# A helical minibinder against ribosomal protein uL22

The starting design is an 84-residue helical minibinder that rests its first and fourth helices against bacterial uL22, a protein of the large ribosomal subunit.

Target sequence: METTIIQRYIHTSPRKLRLVADMVRMSTPDKALEILKFTRNYASTDLKKAVESAIASGKQKGMEKINFKSVEINEGPRLKRMRAGSRGRGKPYKRRMSHIKIVLTDGKEGK

Starting binder sequence: SVEELFEVVNAFFDYLDEPDEEVIERLIRLMRRALRRLRLGRRGRRYLRRAIEAIEGGEEDAEDVAYDTTRFLLRRAGRAVERQ

Folding the sequences together gives this model.
């Protein structure tokens, strides 16, 4: 049995999120949360929330031995070009966005 | 200790976000402390010494050196938490 959580439009660069994701996917989800408690940056907070949501989703489905199947960080769109008239509207919109996709599994095929 | 290792990692994250003078000074101080206090192995010590050199010297590749060092330290720190 598997569960998938996708969190889109995270205002953290894919480069920094991948640093944290690379470490996290090497652990069990519960250990990943322990490791993430030691970090203090927005990338770790965003990833921690995604892992927590994935674990909760798996538990709600009755999964018991939950492990990572995948942790993917994809680049989201930079702010879409709307029209040339967007000038003068403050400048936090240049930040890169990321999508976080987490798949957890209990190792039970077809169930 | 695991806490001391993560203190260095978090200082690296601050540097990667915005490398102002206070951030740089704290990061260098913490790296030097780690070289004195932590058992980093030959490779870990090499990473930190290179990072100090690049960051203190304002080298063009300092950010890339910091990124690679952060990746190395974070993997080591994560393994340390798993062993507990």
């Amino acid at each position: 049995m598997e569960t998938t959580i996708i969190q889109r439009y995270i205002h953290t660069s894919p480069r920094k999120l991948r640093l944290v994701a690379d470490m996290v996917r090497m652990s069990t989800p519960d250990k990943a949360l322990e490791i993430l408690k030691f970090t203090r940056n927005y990338a770790s907070t965003d990833l921690k929330k995604a892992v927590e949501s994935a674990i909760a989703s798996g538990k709600q489905k009755g999964m018991e031995k939950i492990n990572f199947k995948s942790v993917e960080i994809n680049e989201g769109p930079r702010l879409k070009r709307m029209r040339a008239g967007s000038r003068g509207r403050g400048k936090p919109y240049k930040r890169r966005m990321s999508h976080i996709k987490i798949v957890l599994t209990d190792g039970k095929e077809g169930k | 200790s695991v806490e001391e290792l993560f203190e260095v990692v978090n200082a690296f994250f601050d540097y990667l976000d915005e490398p102002d003078e206070e951030v740089i000074e704290r990061l260098i101080r913490l790296m030097r402390r780690a070289l004195r206090r932590l058992r980093l192995g030959r490779r870990g010590r090499r990473y930190l010494r290179r990072a100090i050199e690049a960051i203190e010297g304002g080298e063009e590749d300092a950010e890339d050196v910091a990124y690679d060092t952060t990746r190395f330290l974070l993997r080591r720190a994560g393994r340390a938490v798993e062993r507990q």

On binder helix 1, V2, E3 and F6 gather around target F38, while the binder's N10 hydrogen-bonds to the target backbone and its F13 lies against target L19, V20 and N41. Helix 4 runs across target L19, M23 and I35. Salt bridges join binder D17 to target K16, and binder E63 and D64 to target R15.

All structures and effects on binding here come from computation, not experiment. Each candidate is made from and compared with the parent, the best design so far. Edits always name binder residues.

## Helices 1 and 4 along the nonpolar surface

Due to L74M+G78R, the predicted interaction is reinforced. Binder L74 contacts target M23, and the longer, flexible methionine also reaches target L19 and V20. Binder G78 only grazes target M23 and I35, whereas arginine lies against both and adds M26. Both edits plausibly cover exposed nonpolar surface, arginine using its hydrocarbon stem, though their shares cannot be separated. This candidate becomes the parent.

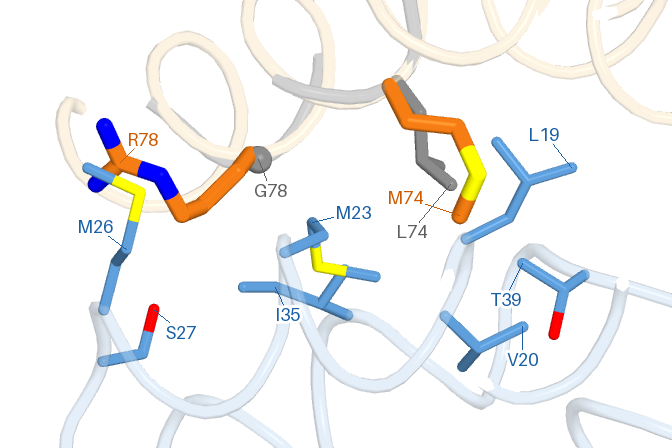
L74M+G78R beside target L19, V20, M23, M26 and I35, with old side chains in gray, new ones in orange and target residues in blue. Only one of the repeated predictions is pictured each time, with dashes for its possible hydrogen bonds; a bond that most other predictions lack is treated as absent in the text.

F13Y+V81M renders the modelled binder far less sticky toward the target. The tyrosine keeps the contacts with target L19, V20 and N41 and hydrogen-bonds to the backbone of target K16. Binder M81 stays on target I35 and F38, adding E34 and a backbone hydrogen bond to K31, while binder V2 leaves target F38. Despite the added contacts, the extra hydroxyl or the longer side chain may fit poorly. The parent stays.

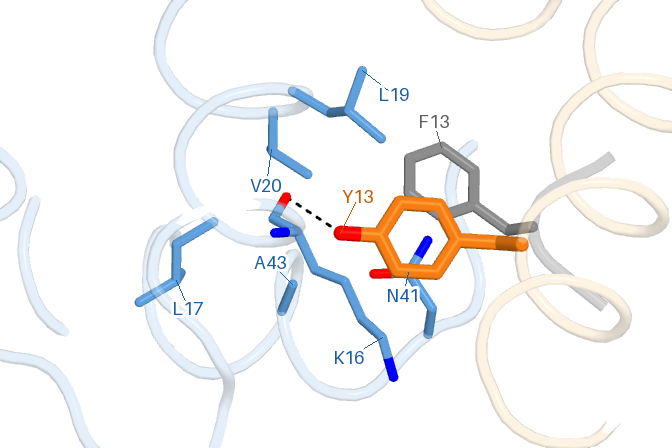
F13Y among target K16, L17, L19, V20, N41 and A43.

Computed against the parent, N10L+V81F is strongly negative for binding. Binder N10 hydrogen-bonds to the backbone of target F38 and R40, which a leucine side chain cannot do, and L10 hardly meets that stretch. Binder F81 adds target K31 and E34 to valine's contacts, and binder F13 trades target N41 for K16. Lost hydrogen bonds and crowding at position 81 are both possible causes. Neither edit is kept.

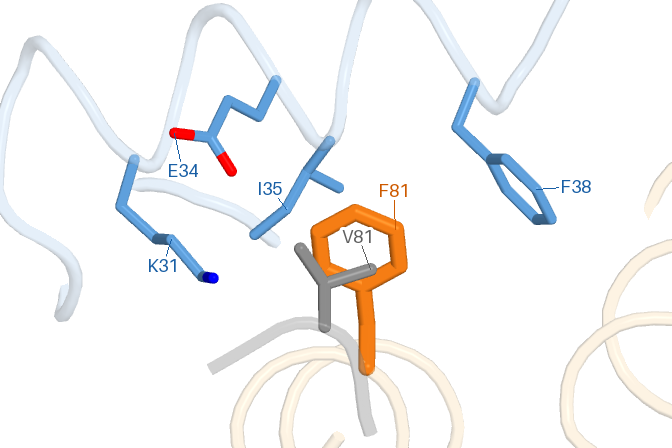
V81F next to target K31, E34, I35 and F38.

## The rim and the helix 1 face

Consider E18D+R26S: it leaves predicted binding about the same. Binder position 18, in a loop, has no lasting target contact with either acid. The serine removes a positive charge on binder helix 2 that sits near target R40, so that repulsion seems to cost little. The parent is unchanged.

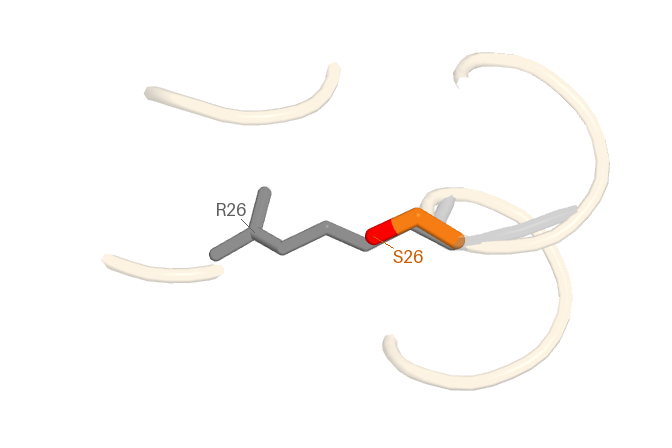
R26S, with the old binder laid onto the new pose and no target residue near enough to draw.

Versus the parent, E3F+F13N is predicted to bind far worse. Binder E3 rests on target F38, but its aromatic replacement finds no stable partner. At position 13, asparagine keeps target N41 and gives up L19 and V20, and binder M74 also loses target V20. A small polar group probably leaves this greasy patch poorly covered, though E3F may contribute. Both edits are dropped.

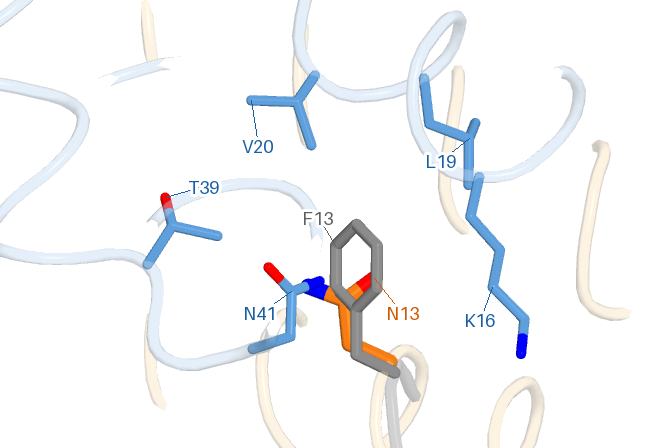
F13N with target K16, L19, V20, T39 and N41.

Carrying E18K+E82K, the modelled complex appears less stable than the parent's. Binder E82 hydrogen-bonds to target S27 and leans on K31, while lysine only brushes target K31 and E34. Binder position 18 remains out of regular contact, and binder M74 slips off target L19 and V20. Beyond the lost hydrogen bond, two acid-to-base swaps likely suit this positively charged target poorly. The parent stays.

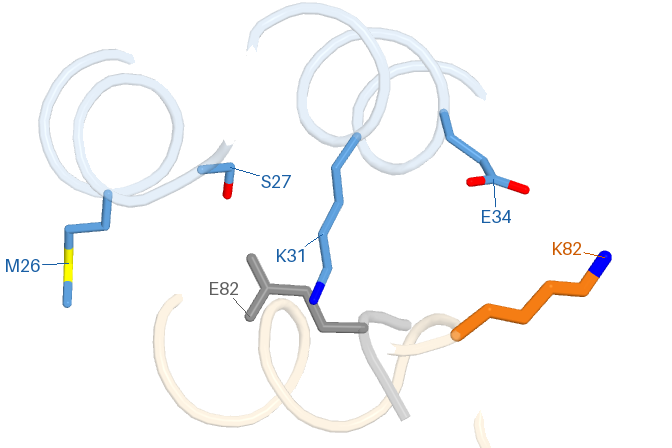
E82K near target M26, S27, K31 and E34.

Due to F6V+F13T, the predicted interaction is severely undermined. In the parent, binder F6 covers target F38 and T39, and binder F13 covers target L19, V20 and N41. The candidate cannot be placed reliably on the target, so its contacts are unknown. Shrinking both rings presumably removes much of helix 1's nonpolar grip, and neither edit is kept.

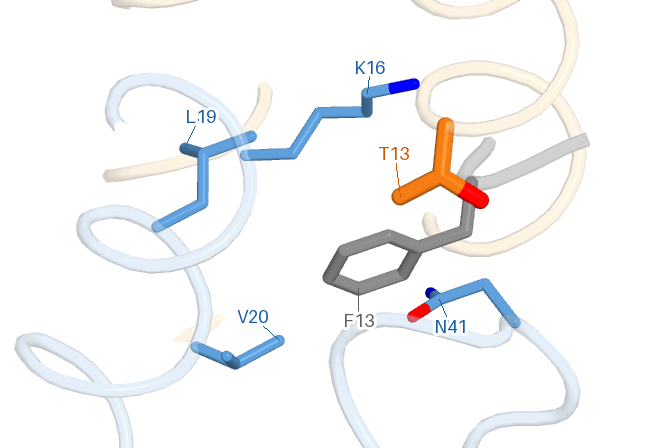
F13T with target K16, L19, V20 and N41.

## Around target R15, L19 and the R40 loop

L16Y+Y67Q is expected to make the binder much less sticky toward the target. Binder Y67 lies on target R15 and L19 and hydrogen-bonds to the R15 backbone, whereas glutamine retains only L19. Binder position 16 stays marginal despite its new ring. Binder D64 loses its salt bridge to target R15, and binder N10 swaps its bonds to the target backbone for one to N41. Tyrosine at 67 may help hold target R15 near the binder's acids. The candidate is set aside.

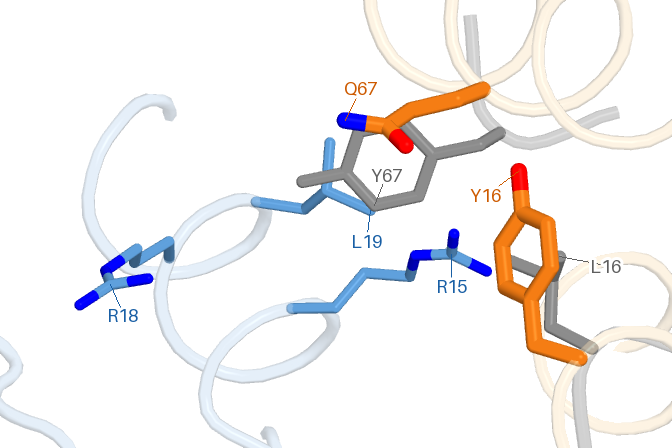
L16Y+Y67Q beside target R15, R18 and L19.

For F13L+E63D against the parent, the computed outcome is strongly negative. The shorter acid keeps the salt bridge to target R15, but leucine at 13 loses target V20 and only skims L19 and N41. That points toward the missing ring as the likelier cause, without isolating it. The parent stays.

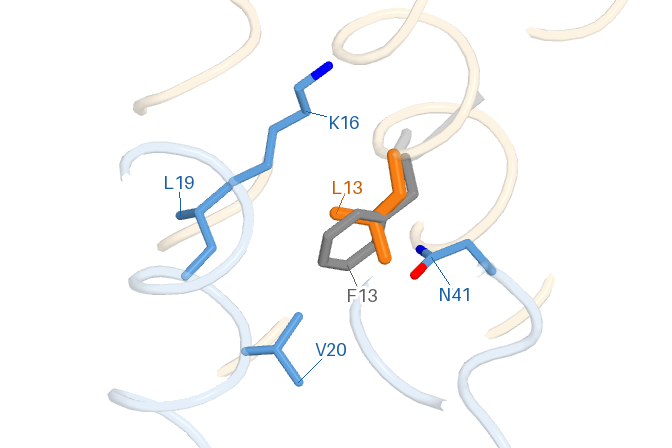
F13L facing target K16, L19, V20 and N41.

Consider N10D+V23I: it helps predicted binding. Aspartate keeps the hydrogen bond to the backbone of target R40, gives up the one to F38 and gains one to N41. It is about the size of asparagine, and its negative charge may suit the neighbourhood of target R40. Binder F13 also picks up target K16. Binder position 23 makes no sustained contact before or after, though an indirect contribution is possible. Both edits pass into the new parent.

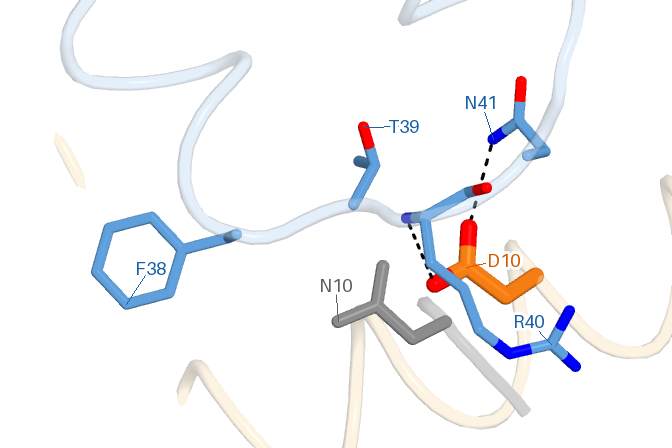
N10D alongside target F38, T39, R40 and N41.

Versus this parent, F13I+D14N binds far worse in the prediction. Isoleucine keeps target K16 and N41 but loses the nonpolar L19, V20 and A43. Neutralizing binder D14 removes the salt bridge it makes to target R40 in the parent. Binder Y67 also loses its hydrogen bond, and binder R78 leaves target M26. Poorer packing and lost charge pairing could both matter, and neither edit is kept.

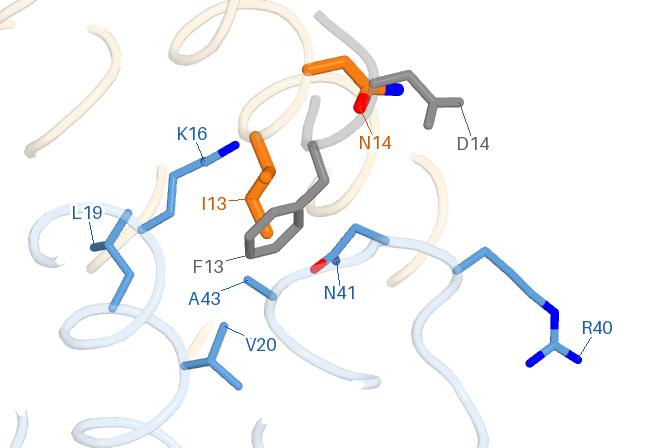
F13I+D14N with target K16, L19, V20, R40, N41 and A43.

## Behind the contact face

Carrying V9I+A77G, the computed complex appears more stable than the parent's. Neither position, on binder helices 1 and 4 respectively, touches the target consistently before or after. Binder F13 loses target K16 and binder M74 loses target L19, so the contacts do not explain the gain. The candidate becomes the parent.

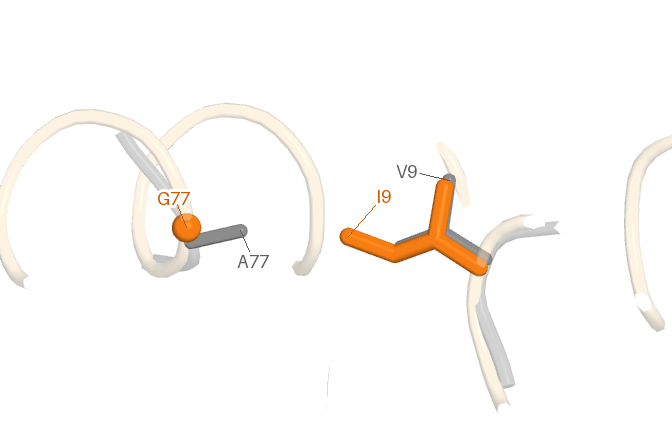
V9I+A77G, with no target residue near enough to draw.

## The basic edge and the neighbouring helix 1 contacts

Due to D17W+Y67W, the modelled interaction is greatly weakened. Binder W17 lies against target K16 and R95 but cannot form aspartate's salt bridge to K16. Binder W67 contacts target R15, K16 and L19 without tyrosine's hydrogen bond to the backbone. Binder E63 and D64 both lose target R15 as well. Aromatic bulk seems a poor substitute for charge pairing along this edge, and the parent stays.

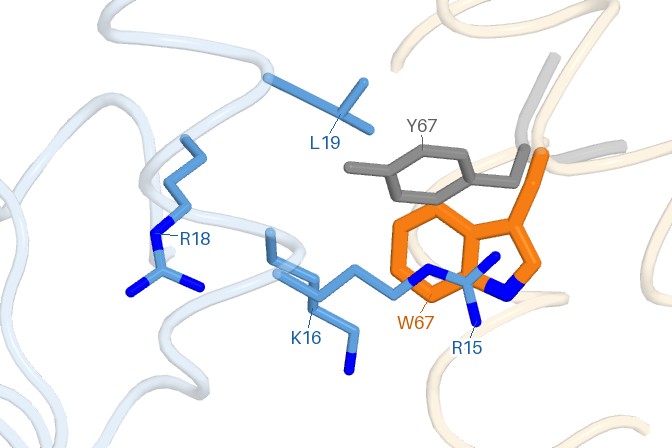
Y67W beside target R15, K16, R18 and L19.

F13L+V81M leaves the binder far less sticky toward the target, as modelled. Leucine contacts target K16, V20 and N41 but misses L19 and A43. Methionine again adds target E34 and a backbone hydrogen bond to K31, while binder D14 loses its salt bridge to target R40. Each edit has already appeared in another much weaker candidate, so either or both may be responsible. Both are dropped.

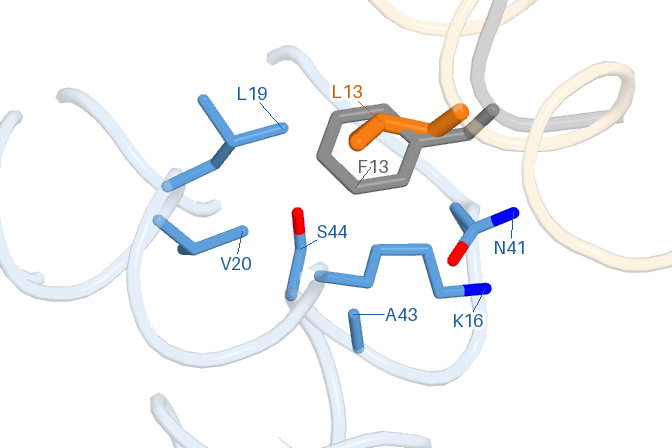
F13L among target K16, L19, V20, N41, A43 and S44.

Computed against the parent, F13H+E18S is negative for binding. Histidine keeps target L19 and N41 but loses V20 and A43, as might be expected of a smaller, more polar ring. In this parent binder E18 forms a salt bridge with target K91, which serine cannot maintain. Binder F6 also loses target T39. The parent is retained.

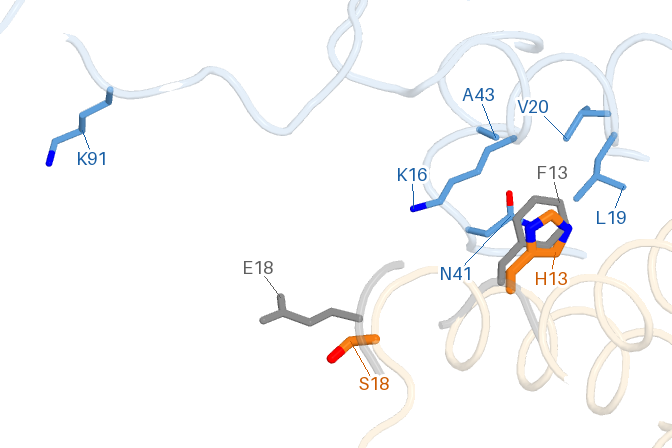
F13H+E18S with target K16, L19, V20, N41, A43 and K91.

Consider V2W+D10Y: it badly hurts predicted binding. In the parent, binder V2 rests on target F38 and binder D10 hydrogen-bonds to target R40 and N41. No dependable arrangement of the complex emerges for the candidate, so crowding by the large rings and loss of those bonds remain conjectures. Neither edit is kept.

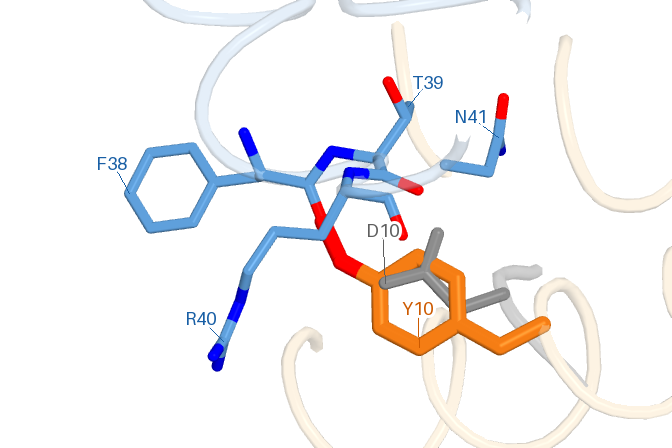
D10Y with target F38, T39, R40 and N41.

## The whole interface

The best design combines L74M+G78R, N10D+V23I and V9I+A77G. It is predicted to bind far better than the start, with a confidently modelled interface.

Final binder sequence: SVEELFEVIDAFFDYLDEPDEEIIERLIRLMRRALRRLRLGRRGRRYLRRAIEAIEGGEEDAEDVAYDTTRFLMRRGRRAVERQ

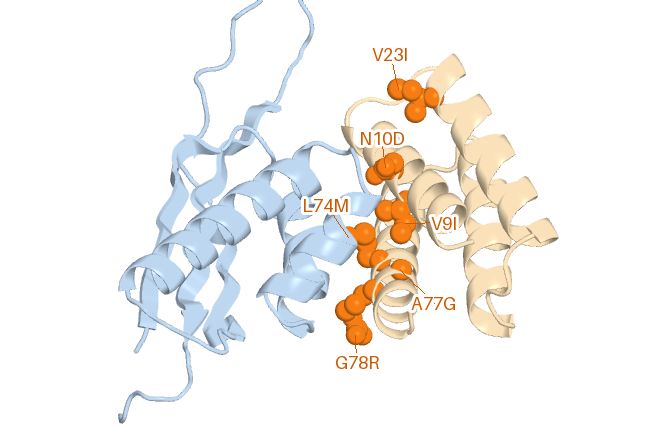
The final complex, with the target in pale blue, the binder in pale orange and side chains that differ from the start as orange spheres.

The predictions favor a nonpolar centre bordered by acids, although paired edits make each position's role an inference. On binder helix 1, they favor F6 over target F38, F13 over target L19 and V20, and a small hydrogen-bonding residue such as D10 at the target's R40 loop. On helix 4, they favor Y67 beside target R15, the long M74 and R78 across target M23, and compact V81 against target I35 and F38.

At the border, the favored design pairs binder D14, D17 and E18 with target R40, K16 and K91 respectively. Binder E63 and D64 meet target R15, and binder E82 hydrogen-bonds to target S27.

The predictions argue against replacing binder F13, since every candidate that does so fares worse. They also disfavor candidates with larger, more hydrophobic side chains at binder position 10, extra bulk at 81, glutamine or tryptophan at 67, or lysine or tryptophan in place of border acids.